Scientist: The target is phosphomannose isomerase from Raoultella terrigena: MPKAKAGGRSARACTSASFIETRRHWFSAPVTHHTHGGVNVLNLVEGAEAVVDSPSGAFAPFNVRYAETFIIPAAVGEYRISPSGQGIGQQLATIKAWVRG

The starting binder is a nanobody, numbered sequentially along its chain: EVQLLESGGGLVQPGGSLRLSCAASGRSLSEYWVGWFRQAPGKGREFVATIDRDGSTTYYGDSVKGRFTISRDNSKNTAYLQMNSLRAEDTAVYYCAAVEEVSEDDTEKPPPYYWGQGTQVTVSS

Backbone model:
Amino acid sequence: MPKAKAGGRSARACTSASFIETRRHWFSAPVTHHTHGGVNVLNLVEGAEAVVDSPSGAFAPFNVRYAETFIIPAAVGEYRISPSGQGIGQQLATIKAWVRG
Amino acid sequence: EVQLLESGGGLVQPGGSLRLSCAASGRSLSEYWVGWFRQAPGKGREFVATIDRDGSTTYYGDSVKGRFTISRDNSKNTAYLQMNSLRAEDTAVYYCAAVEEVSEDDTEKPPPYYWGQGTQVTVSS
């Protein structure tokens, strides 16, 4: 699992090779995410528990615990990650990975 | 920027009920998730309940599930905590808090929590 890095760079001037990009998101409040047309793979790397839901109803809400990895299919579009359970009141973090072209 | 004022605390017997209110001013509460937290003497702050901006999604701490209900009335700029089947261990200062939902582009600058001053709940025979 690559570590998140501040100010990650895209390979916009490179060949057509696909690149895995990662970003660490710290949150203590609900966070809206979007797939942006590609699969998103996320790992809860800080904090005890969060809930992932779909405001549009694309999937049933599910909980994730510390160190768990989850996948959001590209077609989902908008999804939300919120502190839940023992994670509420903590500063949480996910590492999100996706393919950027 | 949003200001919060809790009310409805007091002394109540075990098994009794109270309803706490969290009245907001300065900004519309409809822009915020609202949460209730409590702090008993000599203990850290404990999460009680939270509700999203339109009230469609609620979450509760394990110690209060089935006994407490969070709600909101955005037309009155107020959130509520209905507390039933109260126990001595529910004795605490209860705080409401409001926080904005953010986007993935904003997560490196977490939004501030806005806190009320608290209201005392004492459950005692």
């Amino acid at each position: 699992m690559p570590k998140a890095k501040a100010g990650g760079r895209s390979a916009r001037a490179c060949t057509s090779a696909s690149f895995i990009e990662t970003r660490r998101h710290w949150f203590s409040a609900p966070v809206t995410h979007h797939t942006h047309g590609g699969v998103n793979v996320l790992n809860l790397v800080e904090g005890a528990e969060a809930v992932v839901d779909s405001p549009s109803g694309a999937f049933a809400p599910f909980n994730v615990r510390y160190a768990e990895t989850f996948i959001i299919p590209a077609a989902v579009g908008e999804y939300r990650i919120s502190p839940s359970g023992q994670g509420i009141g903590q500063q949480l973090a996910t590492i999100k990975a996706w393919v950027r072209g | 920027e949003v200001q919060l004022l809790e009310s409805g605390g007091g002394l109540v017997q075990p098994g009794g009920s109270l309803r706490l209110s969290c009245a907001a001013s300065g900004r519309s509460l409809s822009e915020y998730w609202v949460g209730w937290f409590r702090q008993a003497p000599g203990k850290g702050r404990e999460f009680v309940a939270t509700i999203d901006r339109d009230g469609s999604t609620t979450y509760y701490g394990d110690s209060v599930k089935g006994r407490f209900t969070i709600s909101r009335d955005n037309s009155k700029n107020t959130a509520y905590l209905q507390m039933n089947s109260l126990r001595a261990e529910d004795t605490a200062v209860y705080y409401c808090a409001a926080v904005e939902e953010v986007s993935e582009d904003d997560t490196e600058k977490p939004p501030p929590y806005y806190w009320g001053q608290g209201t005392q709940v004492t459950v005692s025979s």

Where does it sit?

Colleague: On strands and loops around target residues 23 to 36, with R80, I88 and K96 nearby. Binder W33 rests on target P30, and binder F47 and Y59 on target I88. In CDR3, V102 and E104 hydrogen-bond backbone to backbone with target T32, and E104 forms a salt bridge with target K96. All structures here are modeled, so every effect on binding is a prediction, not a measurement.

Scientist: Each round mutates the best design so far, the template. What does D52F+V99N+E101R do?

Colleague: It gives a large predicted loss, with no reliable pose. D52 in CDR2 and V99 in CDR3 have no lasting contacts, and E101 only grazes target P30, so the old contacts don't explain it.

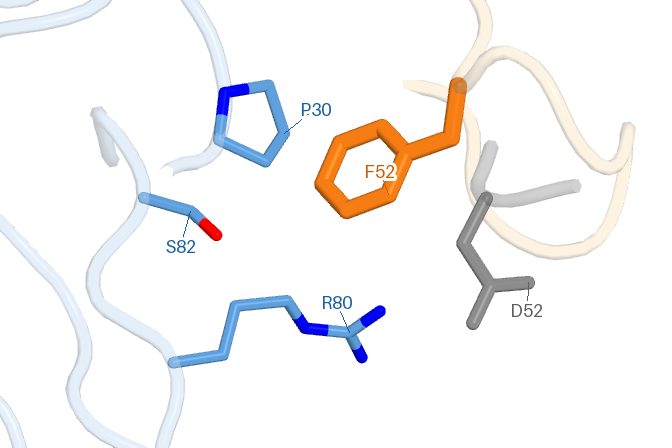
Binder D52F near target P30, R80 and S82, with the old side chain gray, the new one orange and target residues blue. Throughout, dashed lines are the polar contacts of just the one model drawn; the text follows the consensus of the predictions, so the two can differ.

Scientist: And S103A+E108Q+Y113F, all in CDR3?

Colleague: That comes out far behind in the prediction and cannot be placed confidently. Binder Y113 lies against target S28, while S103 and E108 only brush the target. Losing the tyrosine hydroxyl may matter, but it isn't tested alone.

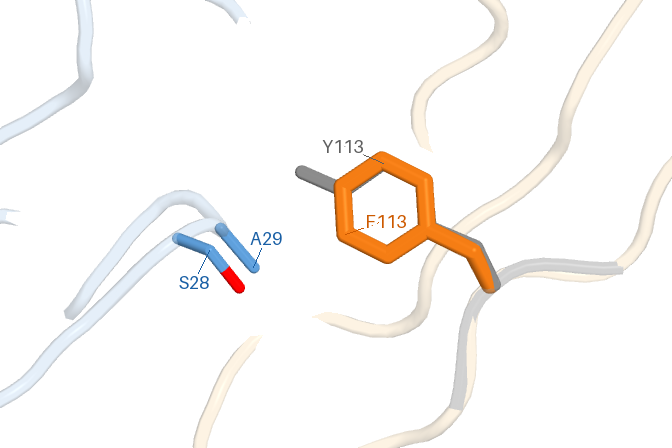
Y113F, overlaid on the template's pose, near target S28 and A29.

Scientist: What about E101D alone?

Colleague: A large predicted loss, again without a dependable pose. Aspartate keeps the charge but is one carbon shorter, so reach may matter, although the glutamate's light touch on target P30 hardly accounts for it.

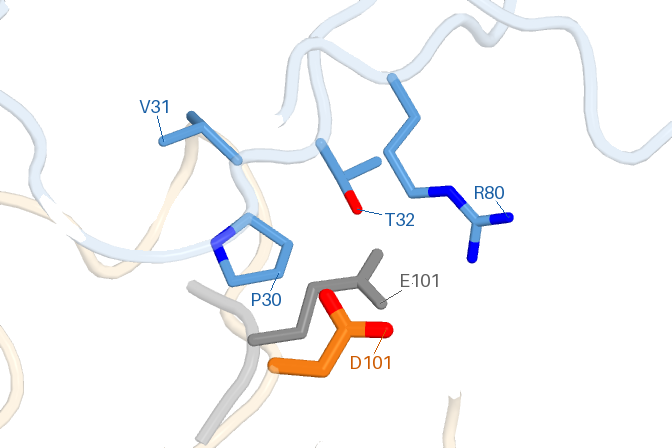
E101D, overlaid on the template's pose, near target P30, V31, T32 and R80.

Scientist: How does E101R+V102P+D105E fare?

Colleague: It falls far behind in the prediction, with no settled pose. Binder V102 packs against target V31 and pairs with the T32 backbone, and proline lacks the amide hydrogen such pairing can need. The charge reversal at 101 is another suspect, while D105 has no stable contact to lose.

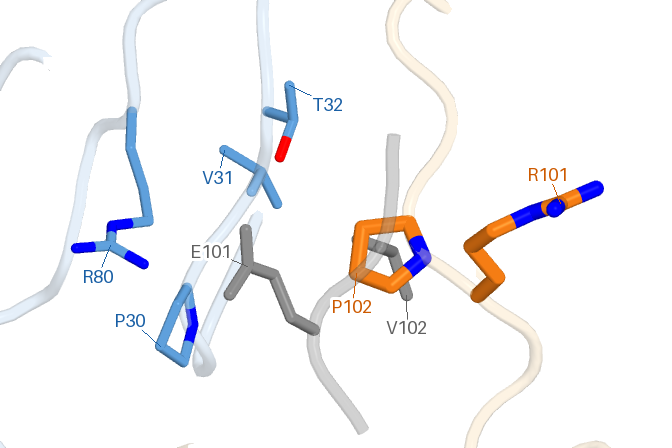
V102P and E101R near target P30, V31, T32 and R80.

Scientist: What happens with T57S+T107A+K109L?

Colleague: A large predicted gain, making this the template. In CDR2, S57 hydrogen-bonds to target R80, where threonine made no lasting contact. In CDR3, A107 rests on target V31, whereas T107 lay on H25. Position 109 stays out of steady contact.

Binder W33 also picks up target S82, D52 packs against R80, and Y59 hydrogen-bonds to D53, though binder E104 loses its bond to H36. The smaller side chains may let the nanobody seat better, but no single mutation can take the credit.

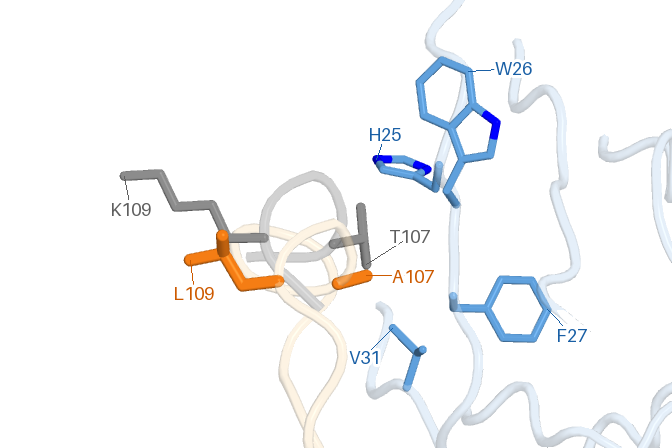
T107A and K109L near target H25, W26, F27 and V31.

Scientist: What does E101P do to that template?

Colleague: The prediction puts it far behind. By now, binder E101 packs on target P30 and R80, hydrogen-bonds to T32 and forms a salt bridge with R80. Proline offers neither polar interaction and rests on target A29. The pose shifts, pulling binder W33 off target R80 and S82, and binder F37 off I88.

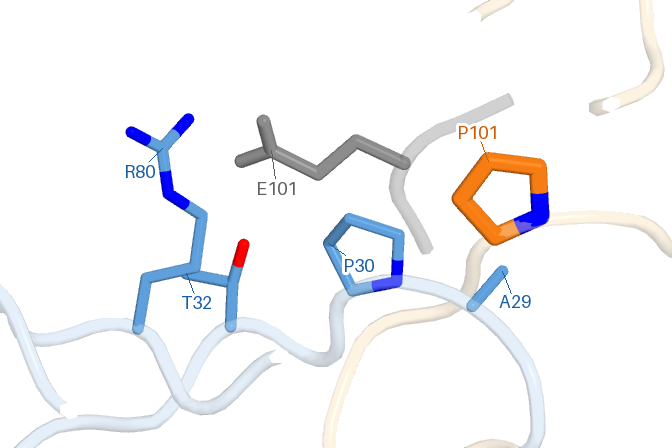
E101P near target A29, P30, T32 and R80.

Scientist: And D52N+E101H?

Colleague: The predicted loss is large. Binder H101 keeps contact with target P30 and a hydrogen bond to T32, but both acids' salt bridges to R80 vanish, and N52 holds nothing steadily. The nanobody shifts, and its W33 again leaves R80 and S82. I infer that hydrogen bonding cannot replace negative charge beside this arginine.

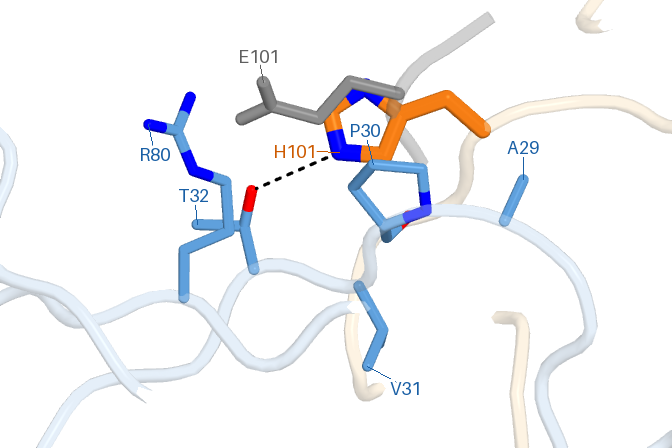
E101H near target A29, P30, V31, T32 and R80.

Scientist: What about S103E+E104W+A107W?

Colleague: It comes out far behind, with no credible pose predicted. Binder E104 lies along target T32, H33 and H34 and pairs with K96. Tryptophan removes that charge, and a second one may crowd target V31, where A107 sits. The added acid at the lightly touching 103 could also contribute.

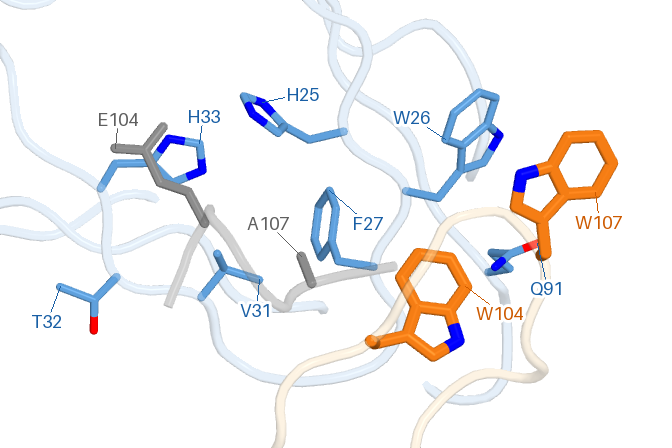
E104W and A107W, overlaid on the template's pose, near target H25, F27, V31, T32 and H33.

Scientist: How about Y59W+A107M?

Colleague: That brings a large predicted loss and an uncertain placement. Binder Y59 packs against target V51, D53 and P61 and hydrogen-bonds to D53. Tryptophan is bulkier and has no hydroxyl, while methionine needs more room than alanine beside target V31. Either could be responsible.

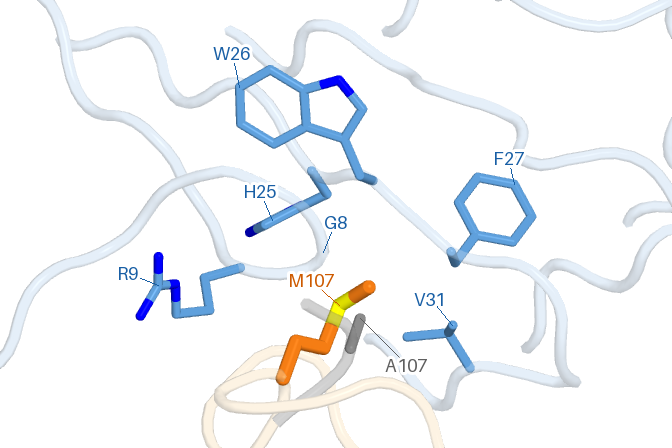
A107M near target H25, W26, F27 and V31.

Scientist: And E104S+A107W?

Colleague: Far behind in the prediction, with no trustworthy pose. Serine cannot form the salt bridge to target K96, and position 107 is bulky again. With the two changes together, lost charge can't be separated from crowding.

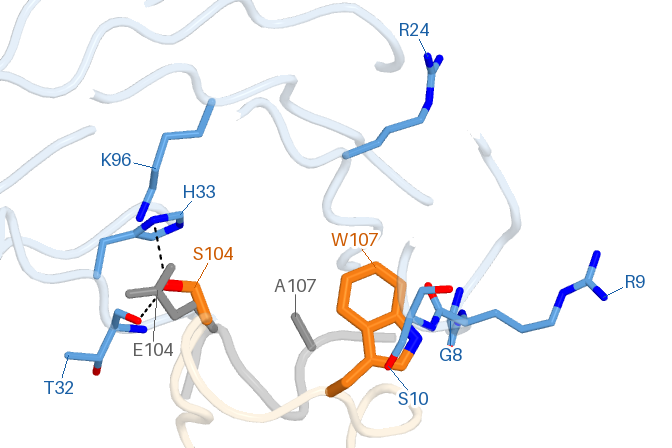
E104S and A107W near target R24, T32, H33 and K96.

Scientist: What does D105L do?

Colleague: It gives a predicted loss. In this template, binder D105 forms a salt bridge with target R23, which leucine only skims. Binder A107 also leaves target V31, and E108 leaves W26, suggesting that the charge pair steadies this stretch of CDR3.

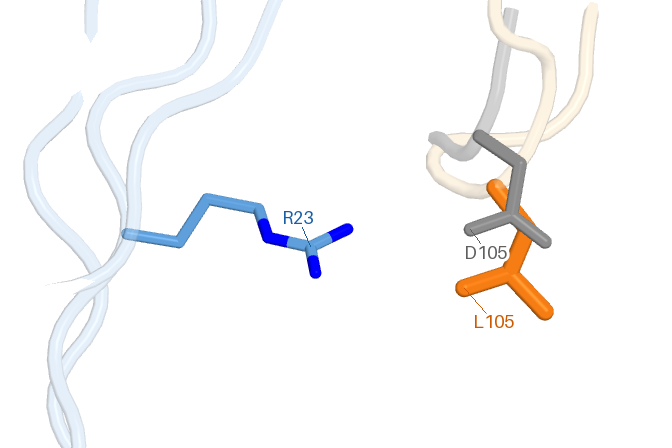
D105L beside target R23.

Scientist: What about W33I, in CDR1?

Colleague: The prediction shows a large loss and no convincing pose. The binder's tryptophan spans target P30, R80 and S82. Isoleucine is hydrophobic too, but probably cannot cover what a broad, flat ring does.

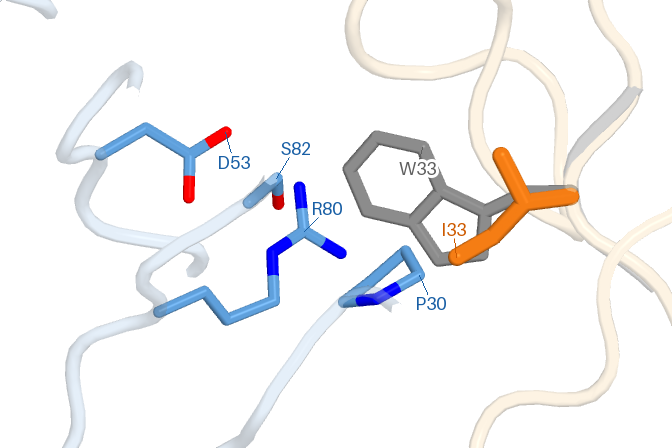
W33I, overlaid on the template's pose, near target P30, D53, R80 and S82.

Scientist: And W33Y+D52T+E108Q?

Colleague: It also lands far behind in the prediction, without a reliable placement. Tyrosine has a smaller ring, threonine gives up the salt bridge to target R80, and glutamine neutralizes the side chain resting on target W26. Weakening two partners of R80 at once is a plausible cause.

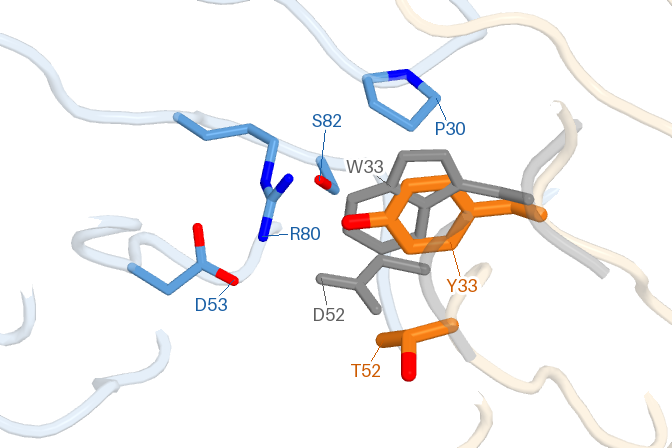
W33Y and D52T near target P30, D53, R80 and S82.

Scientist: How does Y59R+V102F+P111Y do?

Colleague: A large predicted loss, and the pose is unresolved. Arginine replaces the binder ring lying on target V51, D53 and P61. Large aromatics replace compact V102 and P111, which sit against target V31 and A29. Crowding could disturb V102's backbone bonds to target P30 and T32, though that isn't isolated.

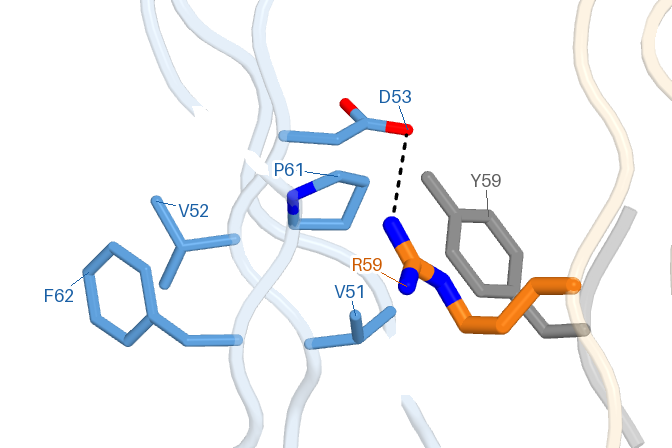
Y59R near target V51, D53 and P61.

Scientist: What about D54S+E108N?

Colleague: It comes out ahead in the prediction and becomes the template. Binder N108 keeps the packing on target W26 and adds a hydrogen bond to its backbone, which an amide can donate and a carboxylate cannot. Position 54 in CDR2 has no lasting contact either way, but its removed charge may contribute too.

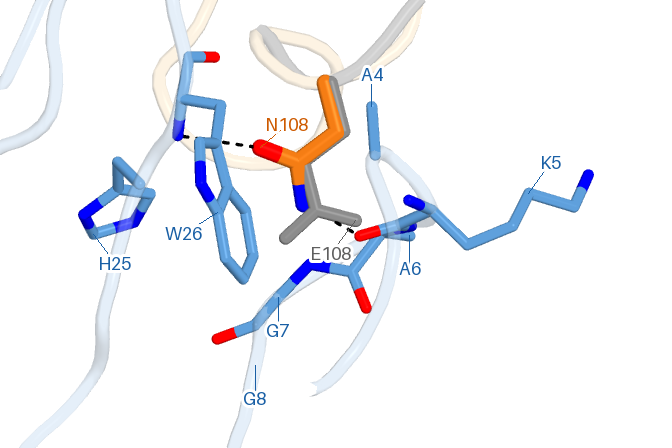
E108N near target K5, A6, H25 and W26.

Scientist: And P110D?

Colleague: A predicted gain, so it is carried forward. Proline only grazed target S28. Aspartate hydrogen-bonds to S28's side chain and backbone and to target Q91, and packs on F27. Binder L109 now lies against target H25 and F27 and pairs with the S28 backbone, perhaps because the loop is freer without proline. These contacts apparently outweigh A107 leaving target V31 and N108 losing its bond to W26.

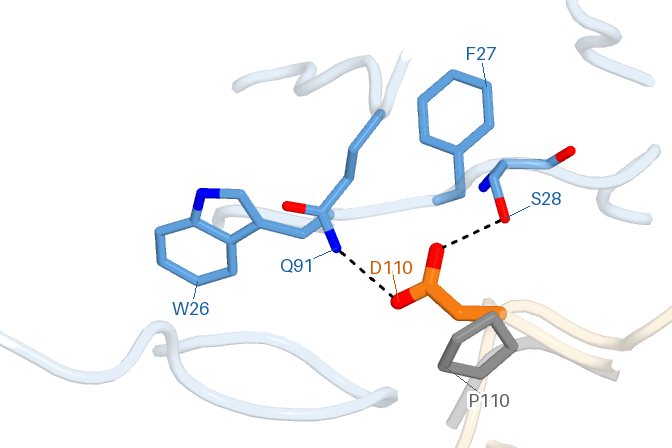
P110D near target W26, F27, S28 and Q91.

Scientist: What does D106L do?

Colleague: It falls behind in the prediction. Binder D106 only brushes target A6 and G7, and leucine finds no steady partner. Exposing a greasy side chain may be costly, but the contacts leave the reason open.

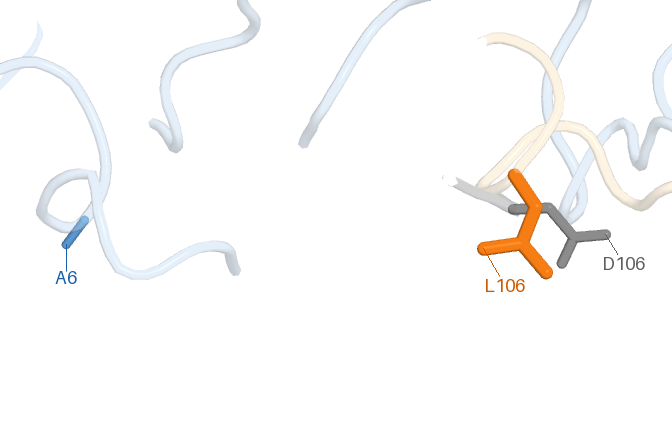
D106L near target A6.

Scientist: Which design is best overall?

Colleague: The one carrying D54S+T57S+T107A+E108N+K109L+P110D. It is far ahead of the start in the prediction, with a confidently modeled interface: EVQLLESGGGLVQPGGSLRLSCAASGRSLSEYWVGWFRQAPGKGREFVATIDRSGSSTYYGDSVKGRFTISRDNSKNTAYLQMNSLRAEDTAVYYCAAVEEVSEDDANLDPPYYWGQGTQVTVSS

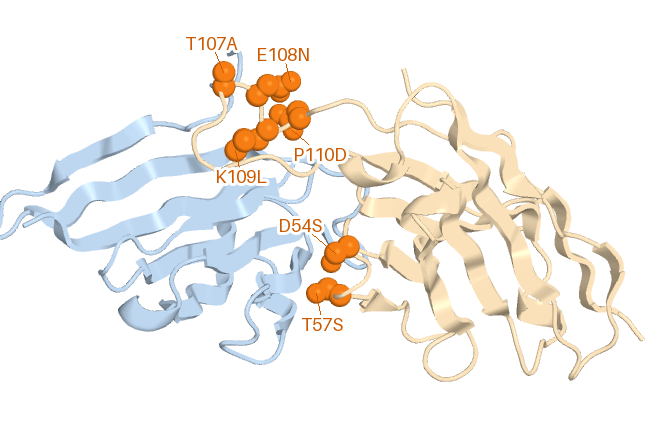
The final complex, with the target pale blue, the binder pale orange and side chains that differ from the start as orange spheres.

Scientist: So what does this target want from a binder?

Colleague: The predictions favor acids facing its basic residues: binder D52 and E101 at target R80, E104 at K96, and D105 at R23. Single mutations support this at 101, where length also seems to matter, and at 105. They favor a broad ring at binder 33 over target P30, R80 and S82, and aspartate at 110 reaching target S28 and Q91.

With support only from combined mutations, they favor tyrosine at binder 59 by target D53, serine at 54 and 57, a small residue at 107, and asparagine at 108. In the final model, binder V102, E104 and L109 pair backbones with the target's S28 to T32 stretch, with V102 and L109 both packing on V31.

The predictions argue against shortening or neutralizing E101, shrinking W33, and putting leucine at 105 or 106. Less certainly, they argue against proline at 102 and bulk at 102 or 107.